Antibody Substitutions Against an SprT-like Domain Protein

The target is an SprT-like domain-containing protein from Pseudomonadota, a relative of zinc-dependent proteases. The binder is an antibody Fv, with a heavy chain (HC) and a light chain (LC), and residues are numbered straight along each chain. Structures and binding effects alike are computed estimates, and only experiments could confirm them.

Target sequence: MAKARKKLDRLRQLHAWMQSRYATPHPTTLRFVRQCADAHGYVEMYRRKLRITLVQTAPSYHLVMILIHEYAHCMAWGHHKVPKPDHGAEWSLAMGEIYRELYEGDGWRQSCEVKW

Starting binder: VH: QVQLVQSGGEVKKPGASVKVSCKASGYTSKIYDFSWVRQAPGQGLEWMGWIISLIDLDNYEQKFQGRVTMTTDTSTGTAYMELRSLTSDDTAVYYCARIGVDEKTGLFTLAMDVWGQGTTVTVSS VL: DIQLTQSPDSLAVSLGERATINCKSSQSLFFSNFNINYLAWYQQKPGQPPKLLIYWASTRASGVPDRFSGSGSGTDFTLTISSLQAEDVAVYYCQQGYTDPWTFGGGTKVDIK

Here is the predicted structure of the unmutated complex.
């Protein structure tokens, strides 16, 4: 109960952090579902926003990776040469930038010290 | 290159606790995620749990739930594992390991790319 | 829980010959979101910690010699040592990180014939 709620809260905070640092062509939203036909998460255009959907019962590592991965797609949205998968140069640069700042930069760590 | 240096071996009596430290040497401004693995004498590898320092979440193998606590100090790059209510079945070498990241993609490898030297814990009456 | 079954339990291979180790998973390790198989291989020599050789089924870790290669997908995976060297005498383990708990295979001891 408390650990499951903590997981969701931390994922929401991570999403909000990325929103504050990385602009996207469309606003992003995050939602949790208990089950999904696709594996553990995805992003879609929904009502003029990019809605990231995560399966809340999935392993925490998968959810962290999917959230970052899908946010990178949101940053690169509309720049696709193929329908899917769209892991081109723009996505790769976005992925690397987010990951490097989270794990190697000070901004997220300092934010966590204040808000956690 | 990053190295993980663990605290020294310990001899414990049944019912006691042990706390093993694991310090990353090298550039210490990075956040590392850790996994702990143990190996009883002559046996294979047994996963104990991981801690995602990035979001301060942990998860443990069911047999250790309630008697293990894993923590990190991100300012020093140090991981800790405390195992309580020791029995002779807990006699093993305890390893900390960093959970790796693929540099090309930024994705977690979900594998352990740097290992500590191991800490021998002996539980005897 | 995902069970990993390694075969053989041990093998002896002449210097310069090929060594092949198999790992079979009780469930698929393929993560469709990223098209990744979360299977890793480790080498462990006596008195030493394990050393990562391969991650994502076939990606060689930094500093690992080219003679080590991994292959397979889904439930069936193989570690190949194309030309066995004296320093390759060790126990080899597969590991899955697809889901919690993470699990290891039982190990395969490789010796020189």
């Amino acid at each position: 109960m408390a650990k499951a709620r903590k997981k969701l809260d931390r994922l929401r905070q991570l999403h909000a952090w990325m929103q504050s640092r990385y602009a996207t062509p469309h606003p992003t939203t995050l939602r949790f579902v208990r089950q999904c036909a696709d594996a553990h998460g995805y992003v879609e255009m929904y009502r003029r926003k990019l809605r990231i959907t995560l399966v809340q019962t999935a392993p925490s590592y998968h959810l962290v990776m999917i959230l970052i991965h899908e946010y990178a797609h949101c940053m690169a949205w509309g720049h696709h040469k193929v329908p899917k998968p769209d892991h081109g140069a723009e996505w790769s640069l976005a992925m690397g930038e987010i990951y490097r700042e989270l794990y190697e930069g000070d901004g997220w760590r300092q934010s966590c010290e204040v808000k956690w | 290159q990053v190295q993980l240096v663990q605290s020294g071996g310990e001899v414990k009596k049944p019912g006691a606790s042990v706390k093993v430290s694991c310090k990353a040497s090298g550039y210490t401004s990075k956040i590392y995620d850790f996994s702990w693995v143990r190996q009883a004498p002559g046996q294979g590898l047994e996963w104990m749990g991981w801690i995602i320092s990035l979001i301060d979440l942990d998860n443990y193998e069911q047999k250790f739930q309630g008697r293990v606590t894993m923590t990190t100090d991100t300012s020093t790059g140090t991981a800790y594992m405390e195992l309580r209510s020791l029995t002779s079945d807990d006699t093993a070498v305890y390893y900390c390991a960093r959970i790796g990241v693929d540099e090309k993609t930024g994705l977690f490898t979900l594998a352990m790319d740097v290992w500590g030297q191991g800490t021998t814990v002996t539980v005897s009456s | 829980d995902i069970q990993l079954t390694q075969s053989p339990d041990s093998l002896a291979v002449s210097l310069g010959e090929r060594a092949t180790i198999n790992c079979k998973s009780s469930q698929s390790l393929f993560f469709s979101n990223f098209n990744i198989n979360y299977l890793a291989w480790y080498q462990q020599k006596p008195g030493q910690p394990p050393k990562l050789l391969i991650y994502w089924a076939s990606t060689r870790a930094s500093g690992v010699p080219d003679r080590f290669s991994g292959s397979g997908s889904g439930t069936d995976f193989t570690l190949t040592i194309s030309s066995l060297q004296a320093e390759d005498v060790a126990v080899y383990y597969c590991q899955q990180g697809y889901t919690d708990p993470w699990t290891f295979g039982g190990g395969t001891k490789v010796d020189i014939k």

In the starting model, the heavy chain did most of the work. HC L54 and HC I55, in the second CDR loop, sat among target residues R10, V64, L102, Y103 and W108. Beside them, HC D56 and HC D58 paired their negative charges with the target's lysines and arginine: K6 and R10 for the first, K3 for the second. The third heavy loop laid HC F108 and its neighbors over Y61 and M65. The light chain covered the target's H40, H62, I66 and H69, mainly through LC F31, LC N33 and LC F34. Each step below was compared with the incumbent, the best design up to that point.

Step 1. As for HC I52V + L54H + D58F, the binder ended up with far worse predicted binding, and the incumbent stayed. All three positions are in the second heavy loop. Before the change, I52 rested against S60 and Y61, L54 filled a space between L102, Y103 and W108, and D58 held K3 by charge. The model could not place the altered loop reliably, so there are no new contacts to read. Swapping a greasy leucine for a polar histidine and removing a charge that paired with lysine may both have hurt, but the step cannot separate them.

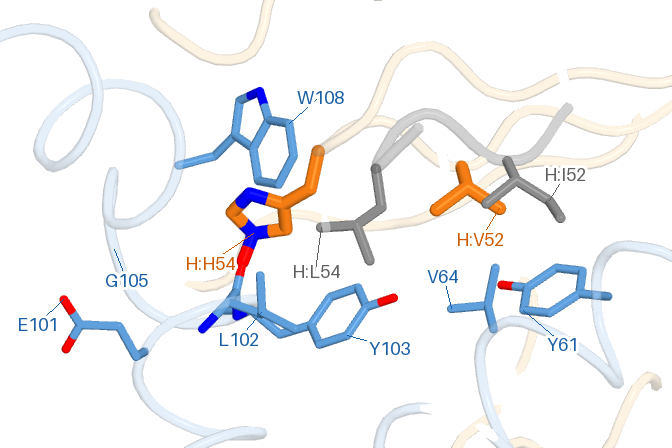
Close-up of HC L54H and I52V near target residues Y61, L102, Y103 and W108, with the old side chains gray, the new ones orange and the target's residues blue. The close-ups each come from a single predicted structure, whose polar contacts are dashed; the text follows the consensus of the predictions, so the two can differ.

Step 2. In the HC D58E + LC F34I variant, the binder's predicted hold on the target was weaker, so the incumbent stayed. HC E58 kept the negative charge but made only faint contact with K3 and K6, losing the salt bridge. LC F34 had lain against M65, I66 and H69; the isoleucine kept only H69. Nearby, HC L107 lost M65 and LC N33 lost some of its contacts. The smaller, non-aromatic side chain probably covered less of the target, though either substitution could be to blame.

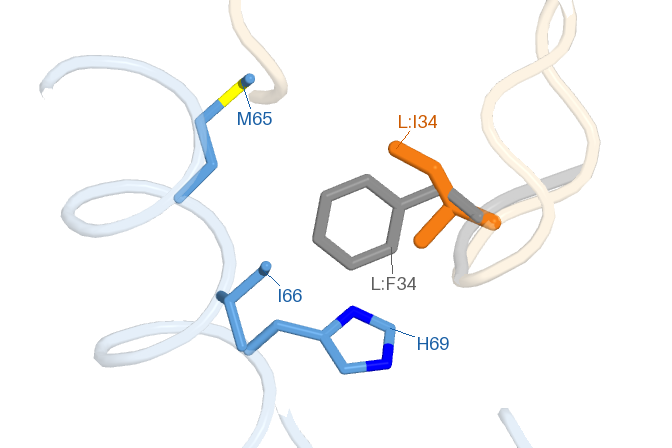
Close-up of LC F34I beside target residues M65, I66 and H69.

Step 3. HC G106Y + LC N33D on the binder: predicted binding was about flat against the incumbent, which was kept. HC G106, in the third heavy loop, had hardly met the target, whereas Y106 lay against M95, G96 and Y99. LC D33 kept the side-chain hydrogen bonds to the backbone of H40 and G41 and added one to H40 itself, but gave up I66. HC I31 and HC T74 also gained contact with R109, while LC Y98 no longer rested on H62. The contacts do not explain why these gains brought no predicted benefit.

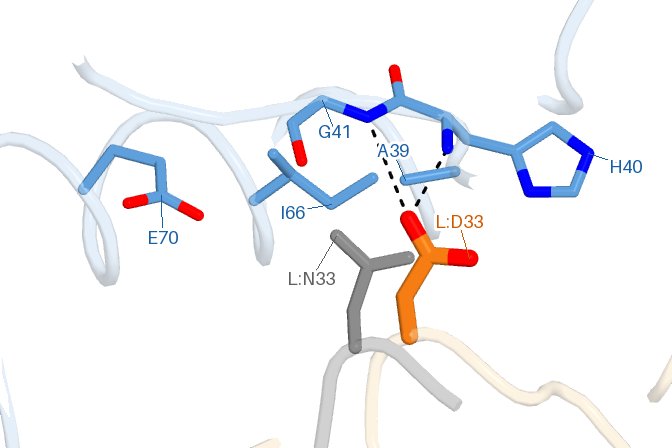
Close-up of LC N33D with target residues A39, H40, G41 and I66.

Step 4. Once HC I55Y + LC N33T + LC Y38F was made, the binder was predicted to grip the target more loosely than the incumbent, which stayed in place. HC Y55 still touched R10 and V64, reached L14 and gained a backbone hydrogen bond to R10. LC F38 settled against M65. LC T33, however, lost the bonds to H40 and G41 along with the contact with I66, and HC D56 lost its salt bridge with R10. The lost polar contacts may have outweighed the added ones, but three changes arrived together.

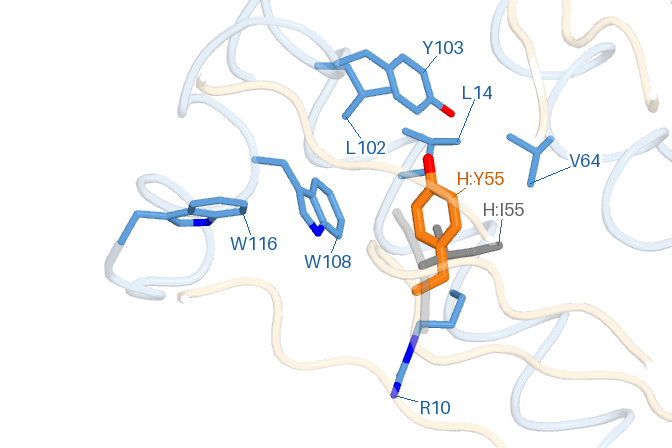
Close-up of HC I55Y among target residues R10, L14, V64 and W108.

Step 5. It was through HC W50K + D56W that the binder was modified, and its predicted affinity for the target held roughly steady; the incumbent stayed. HC K50 remained against Y61, as the tryptophan had been. HC D56 gave up its salt bridges with K6 and R10, and W56 lay instead against R10, W108 and C112. Perhaps the broad aromatic surface made up for the lost charge pairing. Elsewhere, HC D33 met Y61, while HC L107 lost M65 and HC F108 lost V64.

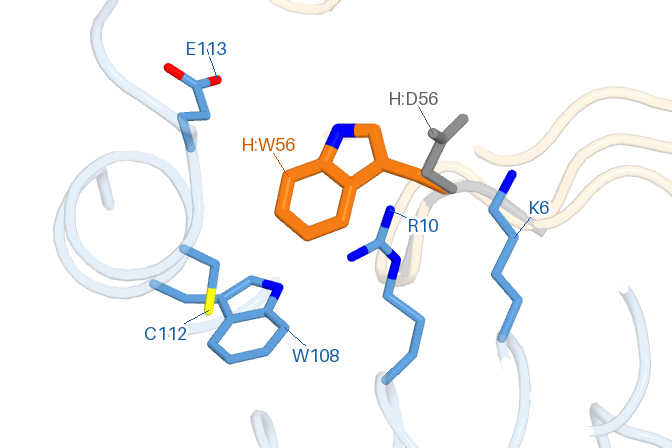
Close-up of HC D56W near target residues K6, R10, W108 and C112.

Step 6. Given HC I55L + LC N33D, the binder was expected to bind the target better, and this pair became the new incumbent. HC L55 kept R10 and V64, extended to W108 and W116, and formed a backbone hydrogen bond to R10. LC D33 again bonded to H40 and to the backbone of H40 and G41, while losing I66. The wider greasy contact of the leucine is one possible reason for the gain, but the pair was tested together, so neither half can claim it.

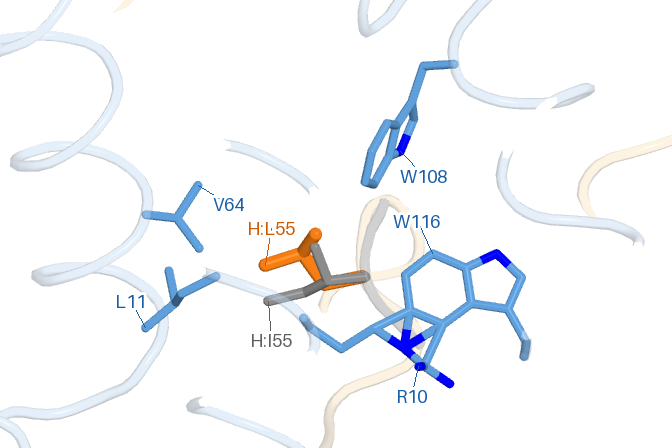
Close-up of HC I55L with target residues R10, V64, W108 and W116.

Step 7. As for HC I52L + HC G106F + LC F31L, the binder ended up with better predicted binding, and all three were carried forward. HC L52 rested against S60 and Y61, where the isoleucine had met Y61 only lightly. HC F106 put an aromatic ring against M95, G96 and Y99, where glycine has no side chain to offer. LC L31 kept H40 and H62 but let go of I66, which LC D33 now touched. Added hydrophobic cover from the heavy chain may explain the gain, with the credit undivided.

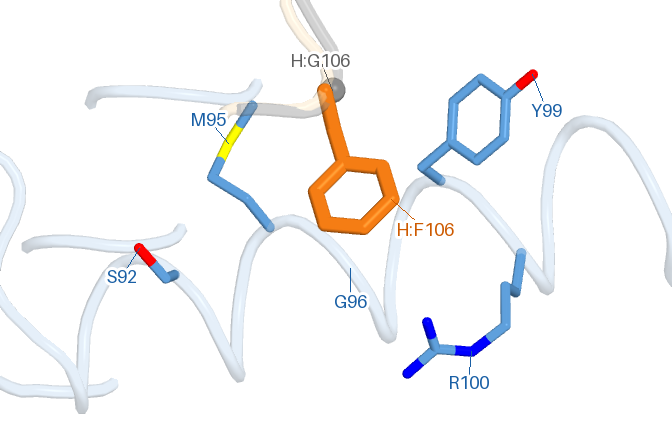
Close-up of HC G106F near target residues M95, G96, Y99 and R100.

Step 8. In the HC T28N + HC I31T + LC Y98R variant, the binder's predicted hold on the target was about unchanged, and the incumbent stayed. HC N28 lost the slight contact with E104. HC T31 kept both its touch on Y103 and the backbone-to-backbone hydrogen bond there. LC R98 likewise kept a backbone hydrogen bond to H62. Because those bonds do not come from the side chains, they could plausibly survive a change of side chain.

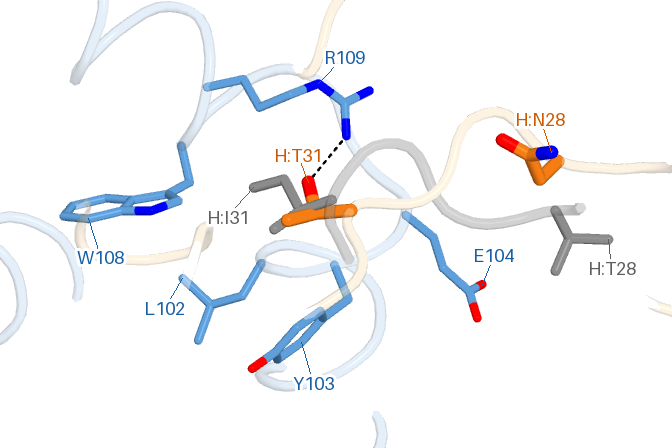
Close-up of HC I31T and T28N near target residues Y103, E104 and R109.

Step 9. HC I31Y + N59H on the binder: predicted binding was about flat against the incumbent, which remained. HC Y31 spread over Y103, W108 and R109 but lost the backbone hydrogen bond to Y103. HC N59 had a hydrogen bond to K3, and H59 made only a glancing contact. LC D100 also lost its bonds to Y61, while HC I51 gained one through its backbone. Gains and losses seem to have roughly cancelled.

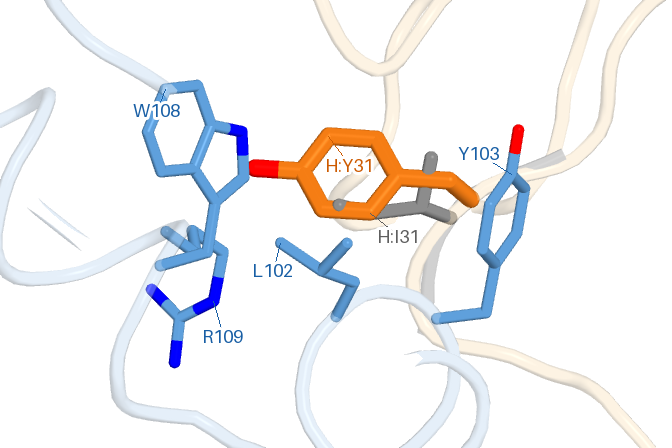
Close-up of HC I31Y with target residues Y103, W108 and R109.

Step 10. Once HC L55I + HC V101E + LC T99Y was made, the binder was predicted to grip the target about as tightly as the incumbent, which was retained. HC I55 held V64 and the backbone bond to R10 but lost its side-chain contact with R10, L14 and W108. HC E101 met Y99 only lightly, where valine had rested firmly, and LC Y99 gained P59. The flat result leaves open how much leucine adds over isoleucine at HC 55.

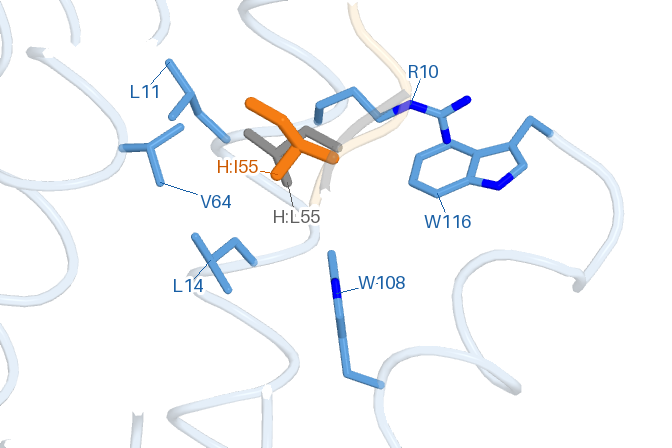
Close-up of HC L55I among target residues R10, L14, V64 and W108.

Step 11. It was through HC L55R + F106S that the binder was modified, and its predicted affinity for the target fell sharply; the incumbent stayed. HC R55 kept only the backbone bond to R10, losing the greasy contacts with L14, V64 and W108. HC S106 still met Y99 but lost M95 and G96. HC D33 and HC I31 also lost contacts with Y103. A positive arginine beside the target's own R10 looks unfavorable, and serine is small and polar, but the two effects were not separated.

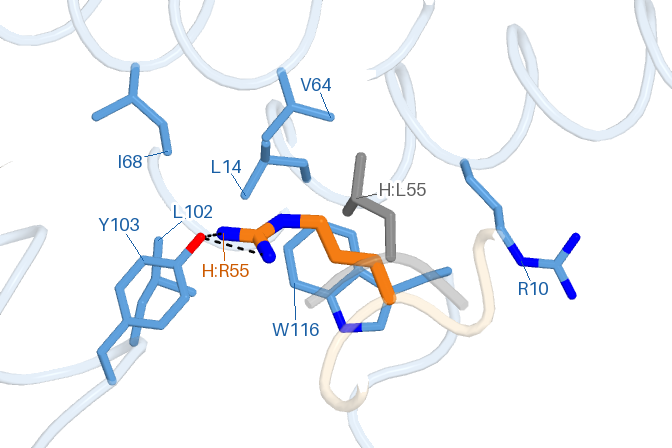
Close-up of HC L55R near target residues R10, L14, V64 and Y103.

Step 12. Given HC S29W + L54I, the binder was expected to bind the target about as well as before, and the incumbent stayed. HC W29 found Y99, while the serine had only brushed Y103 and E104. HC I54 held L102, Y103 and the backbone hydrogen bond to W108, losing only its side-chain contact with W108. Isoleucine is as greasy as leucine and similar in size, which may be why so little changed.

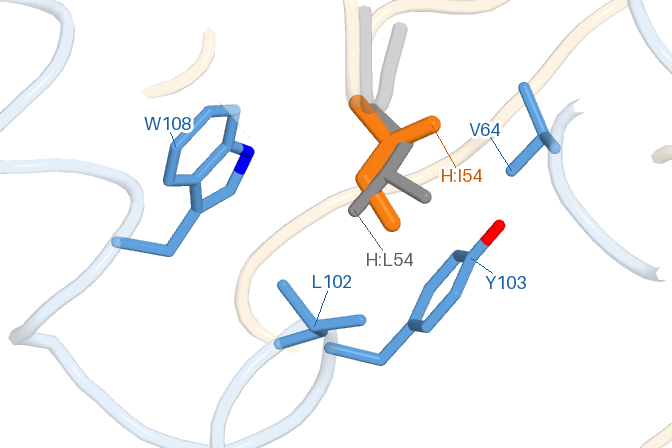
Close-up of HC L54I beside target residues L102, Y103 and W108.

Step 13. As for HC F106Y + LC D33N, the binder ended up with predicted binding about as good as before, so the incumbent was kept. HC Y106 lay against the same M95, G96 and Y99 as phenylalanine. LC N33 kept the hydrogen bonds to the backbone of H40 and G41 and the contact with I66, losing only its touch on A39 and H40. Both new side chains resemble the old ones in size and could fill the same roles.

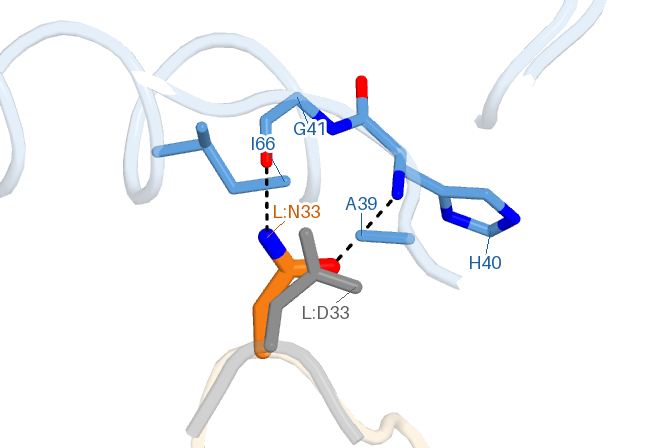
Close-up of LC D33N with target residues A39, H40, G41 and I66.

Step 14. In the HC I99V + LC Y98N variant, the binder's predicted hold on the target was stronger, and the pair became the new incumbent. HC V99 rested against Y61, which the isoleucine had not steadily touched. LC N98 kept the backbone hydrogen bond to H62 and added one from its side chain. HC L52 also reached V64, though LC D100 lost its bonds to Y61. The extra polar contact with H62 may have helped, but the valine came with it.

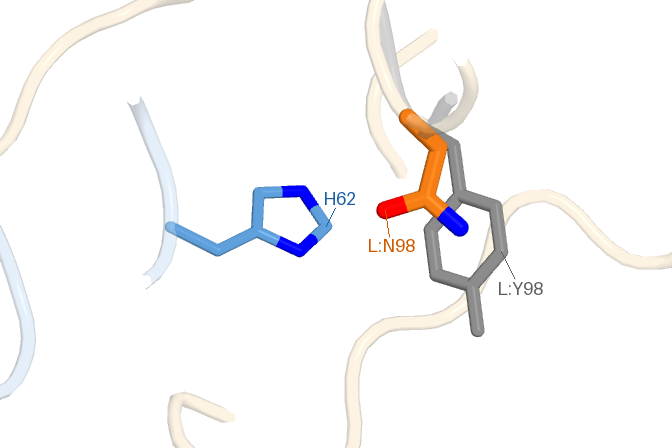
Close-up of LC Y98N beside target residue H62.

Step 15. HC I31P + LC D33L + LC F34S on the binder: predicted binding was down against the incumbent, which stayed. HC P31 still met Y103 but lost the backbone hydrogen bond. LC L33 kept I66 yet lost its bonds to H40 and G41, since leucine's side chain cannot form them. LC S34 had no steady contact where phenylalanine had covered M65, I66 and H69. Any of these losses could have contributed.

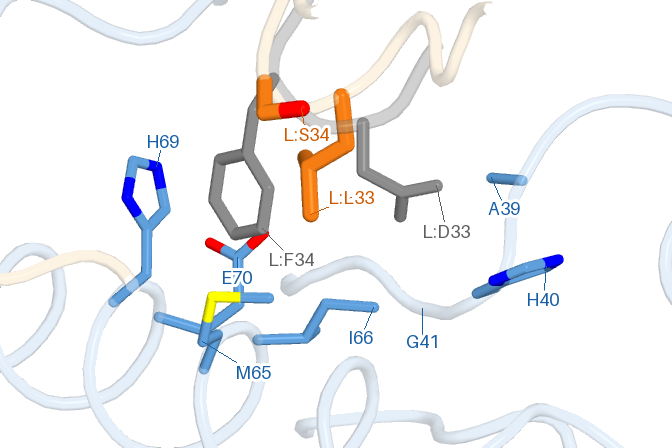
Close-up of LC D33L and F34S near target residues H40, G41, M65, I66 and H69.

The best design overall was therefore the one from step 14. It differs from the start by HC I52L, I55L, I99V and G106F and by LC F31L, N33D and Y98N, and its binding is predicted to be far better than the starting design's.

Final binder: VH: QVQLVQSGGEVKKPGASVKVSCKASGYTSKIYDFSWVRQAPGQGLEWMGWILSLLDLDNYEQKFQGRVTMTTDTSTGTAYMELRSLTSDDTAVYYCARVGVDEKTFLFTLAMDVWGQGTTVTVSS VL: DIQLTQSPDSLAVSLGERATINCKSSQSLFLSDFNINYLAWYQQKPGQPPKLLIYWASTRASGVPDRFSGSGSGTDFTLTISSLQAEDVAVYYCQQGNTDPWTFGGGTKVDIK

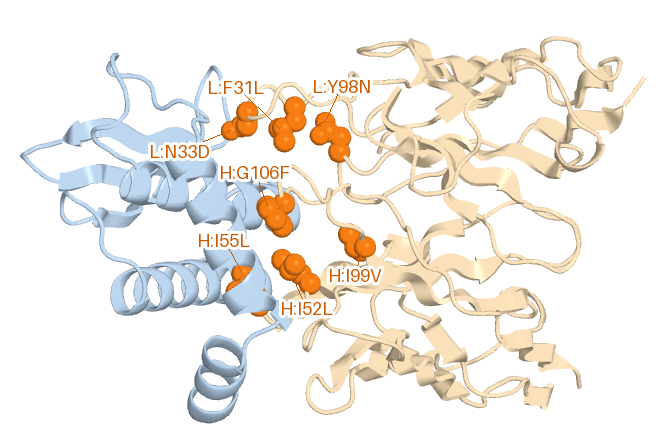
The whole final complex, with the target pale blue, the binder pale orange and the side chains that differ from the start shown as orange spheres.

What does this target want from a binder? The predictions favor a greasy second heavy loop. HC 54 suits leucine or isoleucine against L102 and Y103, and HC 55 suits the same two near R10 and V64; tyrosine, arginine and, at HC 54, histidine appeared only in weaker combinations. Next to that patch, aspartate at HC 58 suits K3, and both glutamate and phenylalanine there came with losses. HC D56 pairs with K6 and R10, though tryptophan was tolerated alongside another change.

At HC 106, an aromatic ring, phenylalanine or tyrosine, is favored against M95, G96 and Y99, while serine coincided with a sharp drop. On the light chain, position 33 wants aspartate or asparagine to bond with the backbone of H40 and G41; threonine and leucine lost those bonds. LC 34 favors phenylalanine over M65, I66 and H69, and LC 98 has room for asparagine to bond with H62. HC 31 is forgiving, though proline there came with a loss. The predictions advise against placing positive charge at HC 55 near R10, or shrinking the side chains that cover the greasy patches. Since substitutions were always made in groups, these remain leads to test one at a time.